User: The target is a UspA domain-containing protein.

Target sequence: MYKKILLAYDFDNSFNNVPKELENLTNGVENAEVTVFNVIPESELETSVRYDNKHFEDLANEKNEVLSPFIQQLEALDLTVTVKFSAGYIKQAILTEVKENAYDIIVMSNTREKSDIKNILGNVTHKIASNVDIPVLIVN

Starting binder: DIYEAFIAAASAASDDAGYPDSVEDVKKSVSKMSESQKNILRDLAFVKFIRENKGNVSSEEAEEFRKIAKWYLNQ

Backbone model:
């Protein structure tokens, strides 16, 4: 049923429960495609350029290496995985990606890696769910 | 026009980085820059472009902007 999936990845949340949910979503779907989409905040890019001499491609490569174990988990589920990086304002970049590309569903995580605040829908997650025409699955 | 947007963003980024502002000829300014200055200008211009558009930049526009910046600064 869901063939083209946008996984809005961020490094501030846990994605440990996401592979199981993606397996459930794609059960019986031939050649399901997951785009792992990460937005580099424009302020992070500015800091990296000014102080670390790291450019967009350097940051994207570093983040891609951090993602590698997670990507391998998804590929082991026979999913076709594409990793895509953009830069900008996180909410606007996700909304623009959904507007410009035909995805069947957005998957997001709402489990903070370093927060004691549990089961509270984050501001970005809420804004995305309120502003798109396709289903949004929020994994806790 | 992404090229014109790059020229405007590059001018703003050059001024912000403390390079001489050349409102009518960014190309002249770029030709005087070190490789380090060009590297800073490339992605700082991209940041300026994102901010000027209040983040309303598509993936395709962002990629085109970065390609134009790389091409221009390597001339």

None of these binders has been made or tested; all structures and outcomes are predictions.

Give me a call on the binder changes N39D, I40V and K54P together: keep, cut, or indifferent?

Model: Cut; predicted binding worsens sharply. In binder helix 3, N39 rests against target H55 and I40 against target V49, while the loop's K54 grazes the surface. The variant has no reliable bound position, and no single change can be blamed.

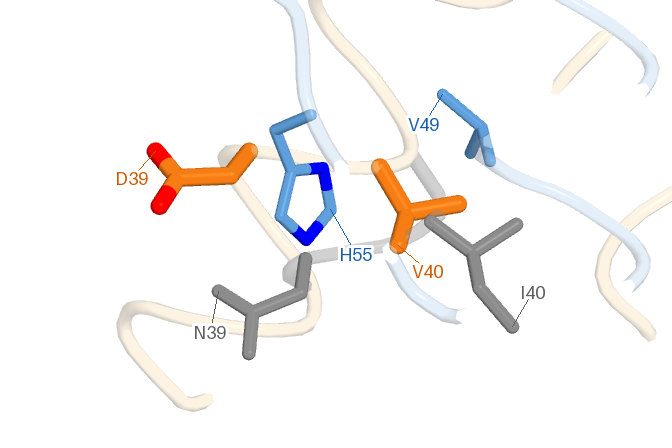
I40V and N39D near target V49 and H55, with old side chains gray, new ones orange and target residues blue. The close-ups each come from a single predicted structure, whose polar contacts are dashed; the text follows the consensus of the predictions, so the two can differ.

User: Relative to the running best, would G55V raise or lower binding?

Model: Lower it greatly, by prediction. This loop glycine only brushes target Y89 and Q92, yet valine leaves the docking uncertain. Perhaps the loop needs a backbone shape that glycine adopts more easily.

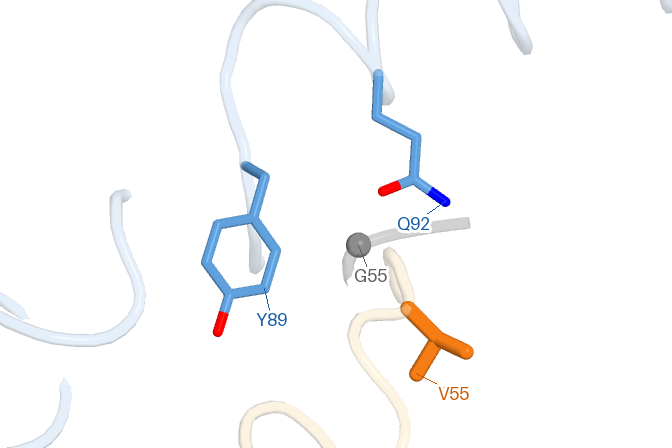
G55V near target Y89 and Q92.

User: Would I50L leave the binder binding any differently?

Model: Yes, much more weakly in the prediction. I50, in helix 3, nestles against target E42, A87 and G88, and leucine yields no convincing complex. The two side chains are the same size, so branching probably matters.

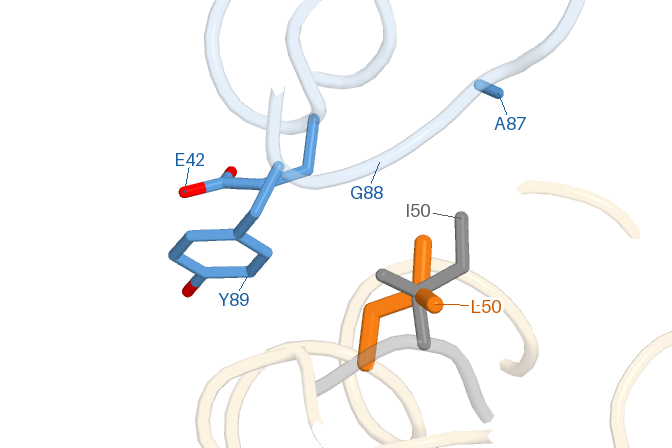
I50L near target E42, A87, G88 and Y89.

User: How would D43L change engagement with the target?

Model: It severely weakens modelled engagement. From helix 3, D43 contacts target V49 and hydrogen-bonds to the target's H55 and F56 backbone. Leucine's side chain cannot form those bonds, which may explain why no dependable arrangement emerges.

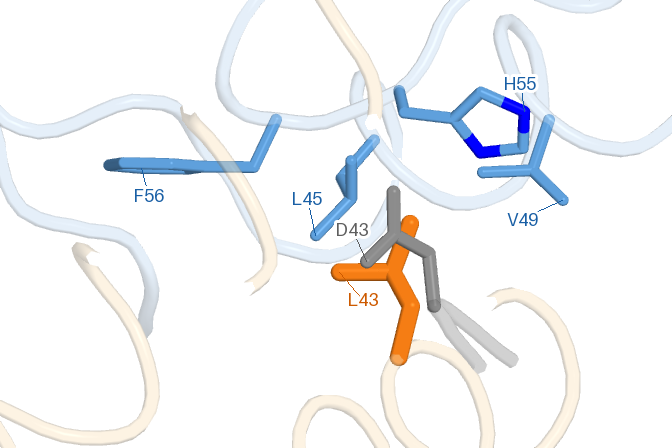
D43L overlaid on the earlier pose, with target L45, V49, H55 and F56.

User: Identify the impact of A9G, N39L and R66F on binding strength.

Model: Predicted strength increases, making this the running best. L39 keeps asparagine's contact with target H55, possibly offering the ring a better nonpolar surface. Binder position 9, in helix 1, has no lasting contact either way, and R66F, in helix 4, gives up contact with target F56. Binder K48 also no longer sits near the similarly charged target R50. No change earns the credit alone.

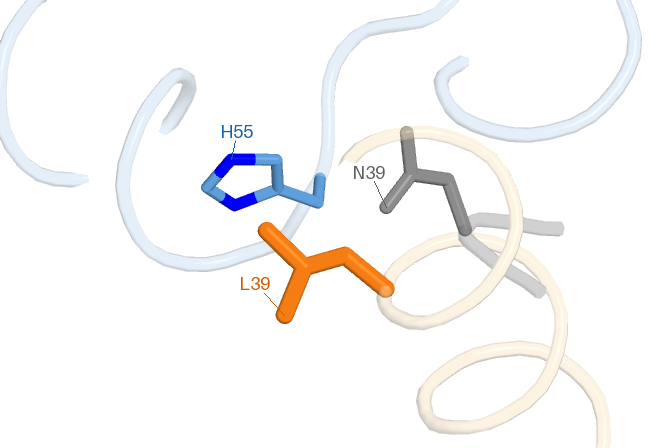
N39L beside target H55.

User: Give me a call on L44R: keep, cut, or indifferent?

Model: Cut; computed binding is far worse. L44, in helix 3, lies against target V49 and R50. Arginine gives no trustworthy fit, plausibly because it replaces nonpolar contact with a positive charge beside another.

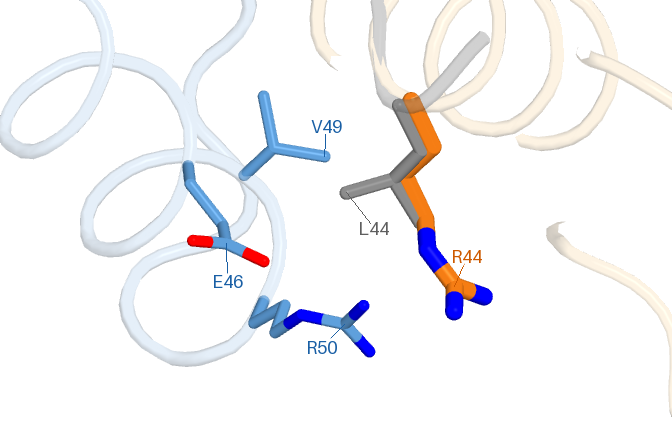
L44R overlaid on the earlier pose, with target E46, V49 and R50.

User: Would I40V, G55Q and S59R be expected to raise or lower binding?

Model: Lower it, by a wide predicted margin. In helix 4, S59 hydrogen-bonds to target E100, whereas R59 meets target F56 and bonds to N61 and the F85 backbone there. Binder position 55 shifts from target Y89 and Q92 toward A87 and G88, while V40 still touches target V49. This suggests a partial repositioning whose new contacts do not repay the losses.

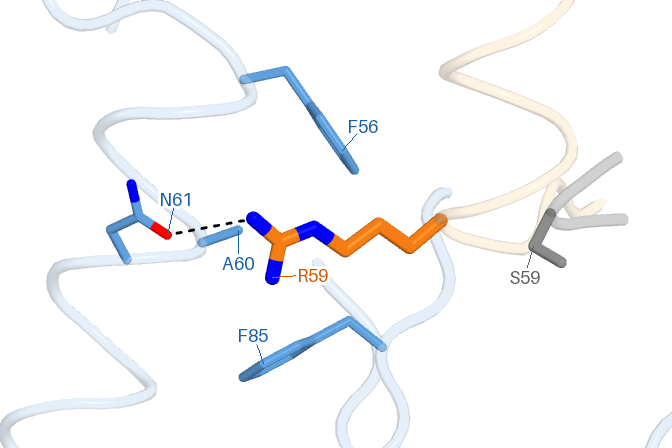
S59R with target F56, A60, N61 and F85, the old binder overlaid on the new pose.

User: Would L39K, D43S and I50M make it bind any differently?

Model: Yes, far more weakly, as modelled. The replaced residues contact the target's H55, its F56 backbone and its A87 to Y89 stretch, respectively, and the variant finds no clear placement. Binder positions 43 and 50 already look sensitive, but their effects cannot be separated here.

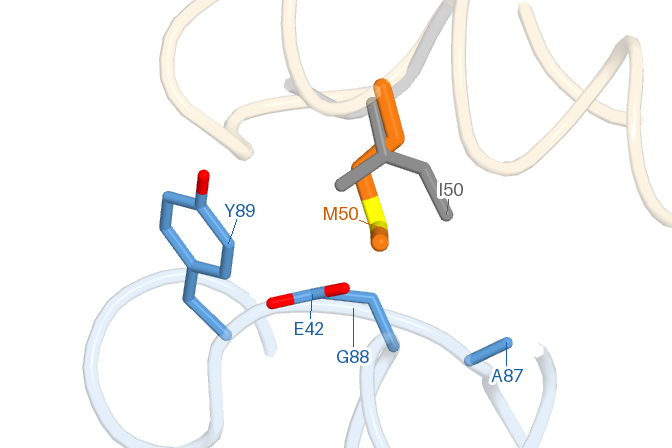
I50M overlaid on the earlier pose, with target E42, A87, G88 and Y89.

User: How would L39W, R42W and L44R change engagement?

Model: They greatly weaken predicted engagement, leaving no credible complex. L39W adds bulk beside target H55, and R42W removes the charge behind a helix 3 salt bridge to target E57. Since L44R is damaging alone, the tryptophans cannot be judged.

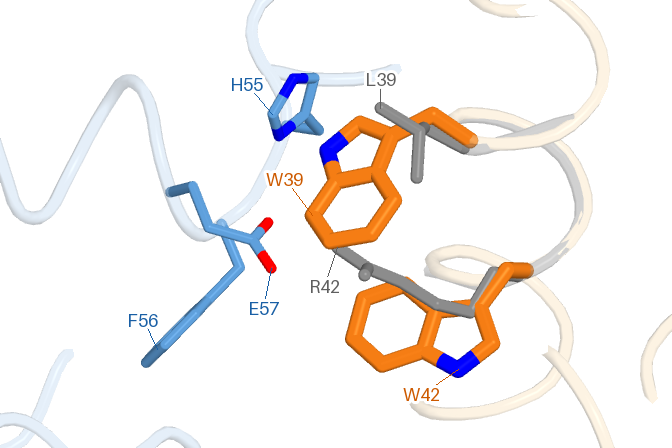
L39W and R42W overlaid on the earlier pose, with target H55, F56 and E57.

User: Identify the impact of I40T on binding strength.

Model: Computed strength increases, and I40T joins the running best. Threonine preserves contact with target V49 and adds side-chain and backbone hydrogen bonding with target H55. Its methyl and hydroxyl groups seem suited to this partly polar spot. Elsewhere, binder S36 gains a backbone hydrogen bond with target H55, L44 reaches target E46, and D43 is no longer close to the negative target E57.

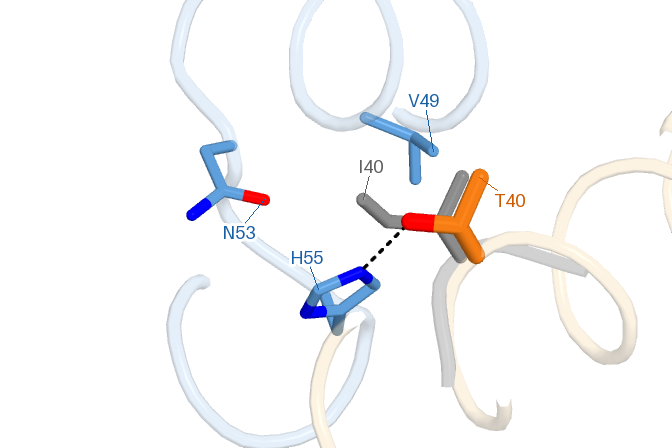
I40T near target V49, N53 and H55.

User: Your call on A8R, K54G and K70E: keep, cut, or indifferent?

Model: Indifferent; predicted binding is about flat, so none carries forward. Binder positions 8 and 70, in helices 1 and 4, make no persistent contact before or after, and position 54 still just skims target Y89 and Q92.

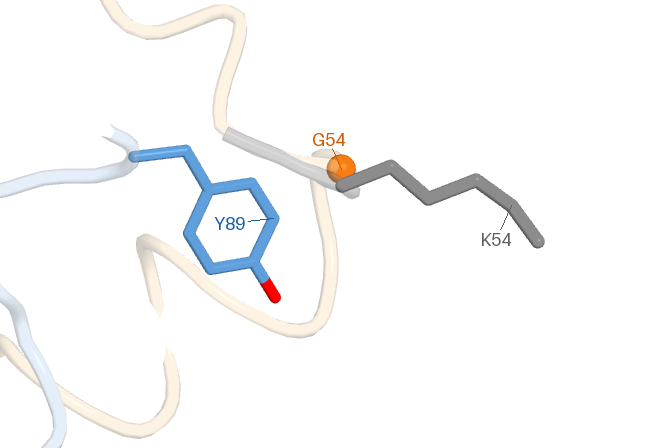
K54G near target Y89.

User: Would D43E, L44R and N56D raise or lower binding?

Model: They are expected to lower it steeply, with no well-defined docking. D43E lengthens a side chain bonded to the target's F56 backbone, and N56D charges a loop residue that brushes target Q92. L44R, beside target R50, could account for the loss alone.

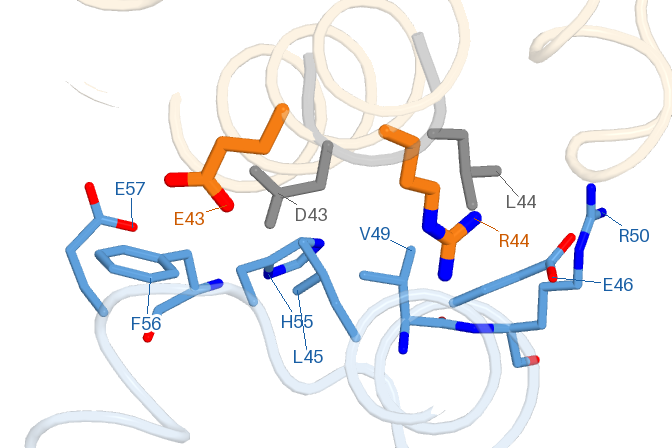
L44R and D43E overlaid on the earlier pose, with target L45, E46, V49, R50, H55, F56 and E57.

User: Would A62Q make it bind any differently from the running best?

Model: Yes, much more weakly, by prediction. A62, in helix 4, has no regular target contact, while Q62 grazes target V49 and R50 with the binder sitting differently. Those faint contacts do not explain the drop.

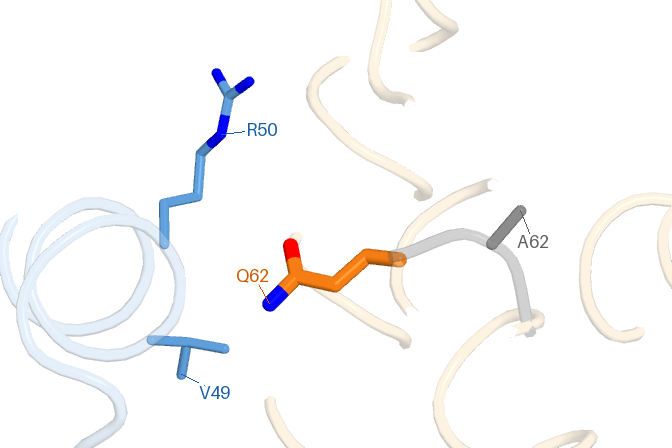
A62Q with target V49 and R50, the old binder overlaid on the new pose.

User: How would D16E change engagement?

Model: It leaves modelled engagement essentially unchanged, and D16 stays. Either acid forms a salt bridge from helix 1 to target R50, so this site appears to tolerate the extra length.

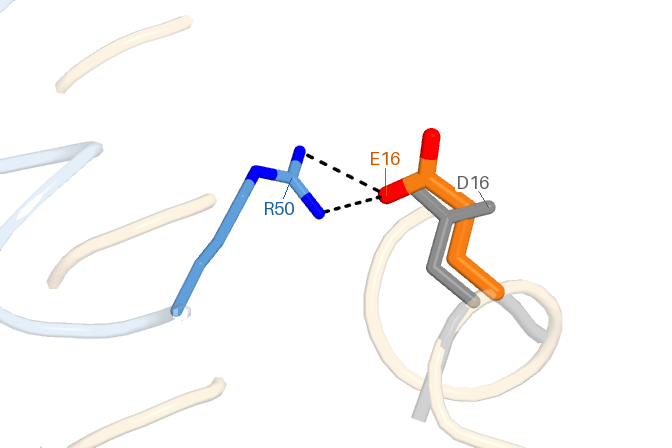
D16E beside target R50.

User: Identify the impact of K54L, V57M and S59D on binding strength.

Model: Computed strength decreases greatly, and the binder's placement becomes uncertain. In the binder's loop, K54 skims target Y89 and Q92 and V57 brushes target T96, while S59 hydrogen-bonds to target E100. Aspartate may repel that glutamate, though the loop changes could also contribute.

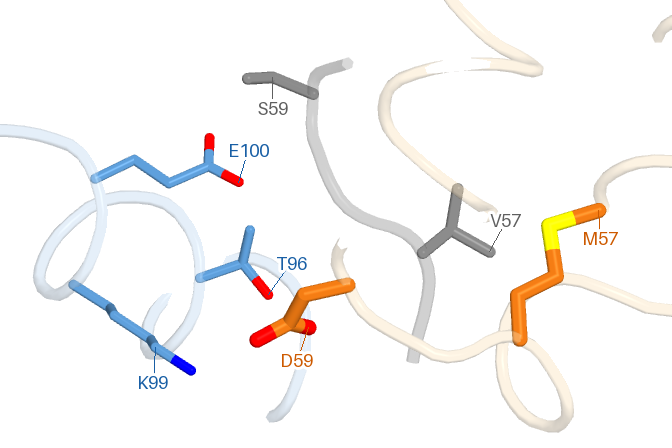
S59D and V57M overlaid on the earlier pose, with target T96, K99 and E100.

User: Give me a call on D43T: keep, cut, or indifferent?

Model: Cut; predicted binding worsens sharply. Threonine keeps contact with target V49 but loses target L45, H55 and the F56 backbone bond. Binder S36 also loses its hydrogen bonds with target N53 and H55, suggesting that aspartate anchors this whole region.

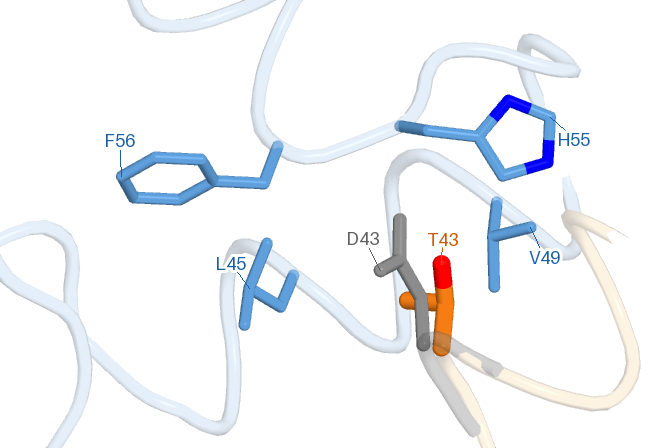
D43T near target L45, V49, H55 and F56.

User: Which design is best overall?

Model: The one carrying A9G, N39L, I40T and R66F. It is predicted to bind far better than the start, with a confidently modelled interface.

Final sequence: DIYEAFIAGASAASDDAGYPDSVEDVKKSVSKMSESQKLTLRDLAFVKFIRENKGNVSSEEAEEFFKIAKWYLNQ

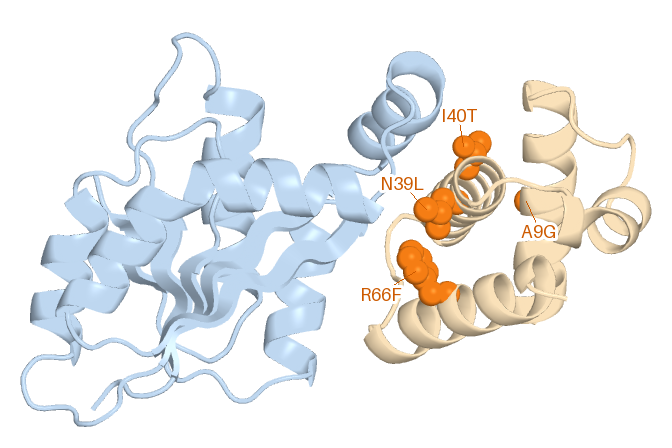
The final complex, with the target pale blue, the binder pale orange and side chains that differ from the start as orange spheres.

User: What does this target want from a binder?

Model: The predictions favor an interface carried by binder helix 3. Around target H55, they favor a small hydroxyl-bearing side chain at binder position 40, aspartate at 43 to reach the target's F56 backbone, and hydrogen bonding from S36. Leucine fits at binder position 39, though its benefit is never isolated.

Further along, they favor nonpolar binder residues: L44 against target V49 and R50, V47 against target L45, and I50 against target A87 to Y89. Salt bridges pair binder D16 with target R50, R42 with target E57, and R51 with target E42 and E46, while binder S59 hydrogen-bonds to target E100.

On the binder, they disfavor arginine at 44, leucine or threonine at 43, and even leucine at 50. They also warn against enlarging G55 or A62, despite how little either touches the target.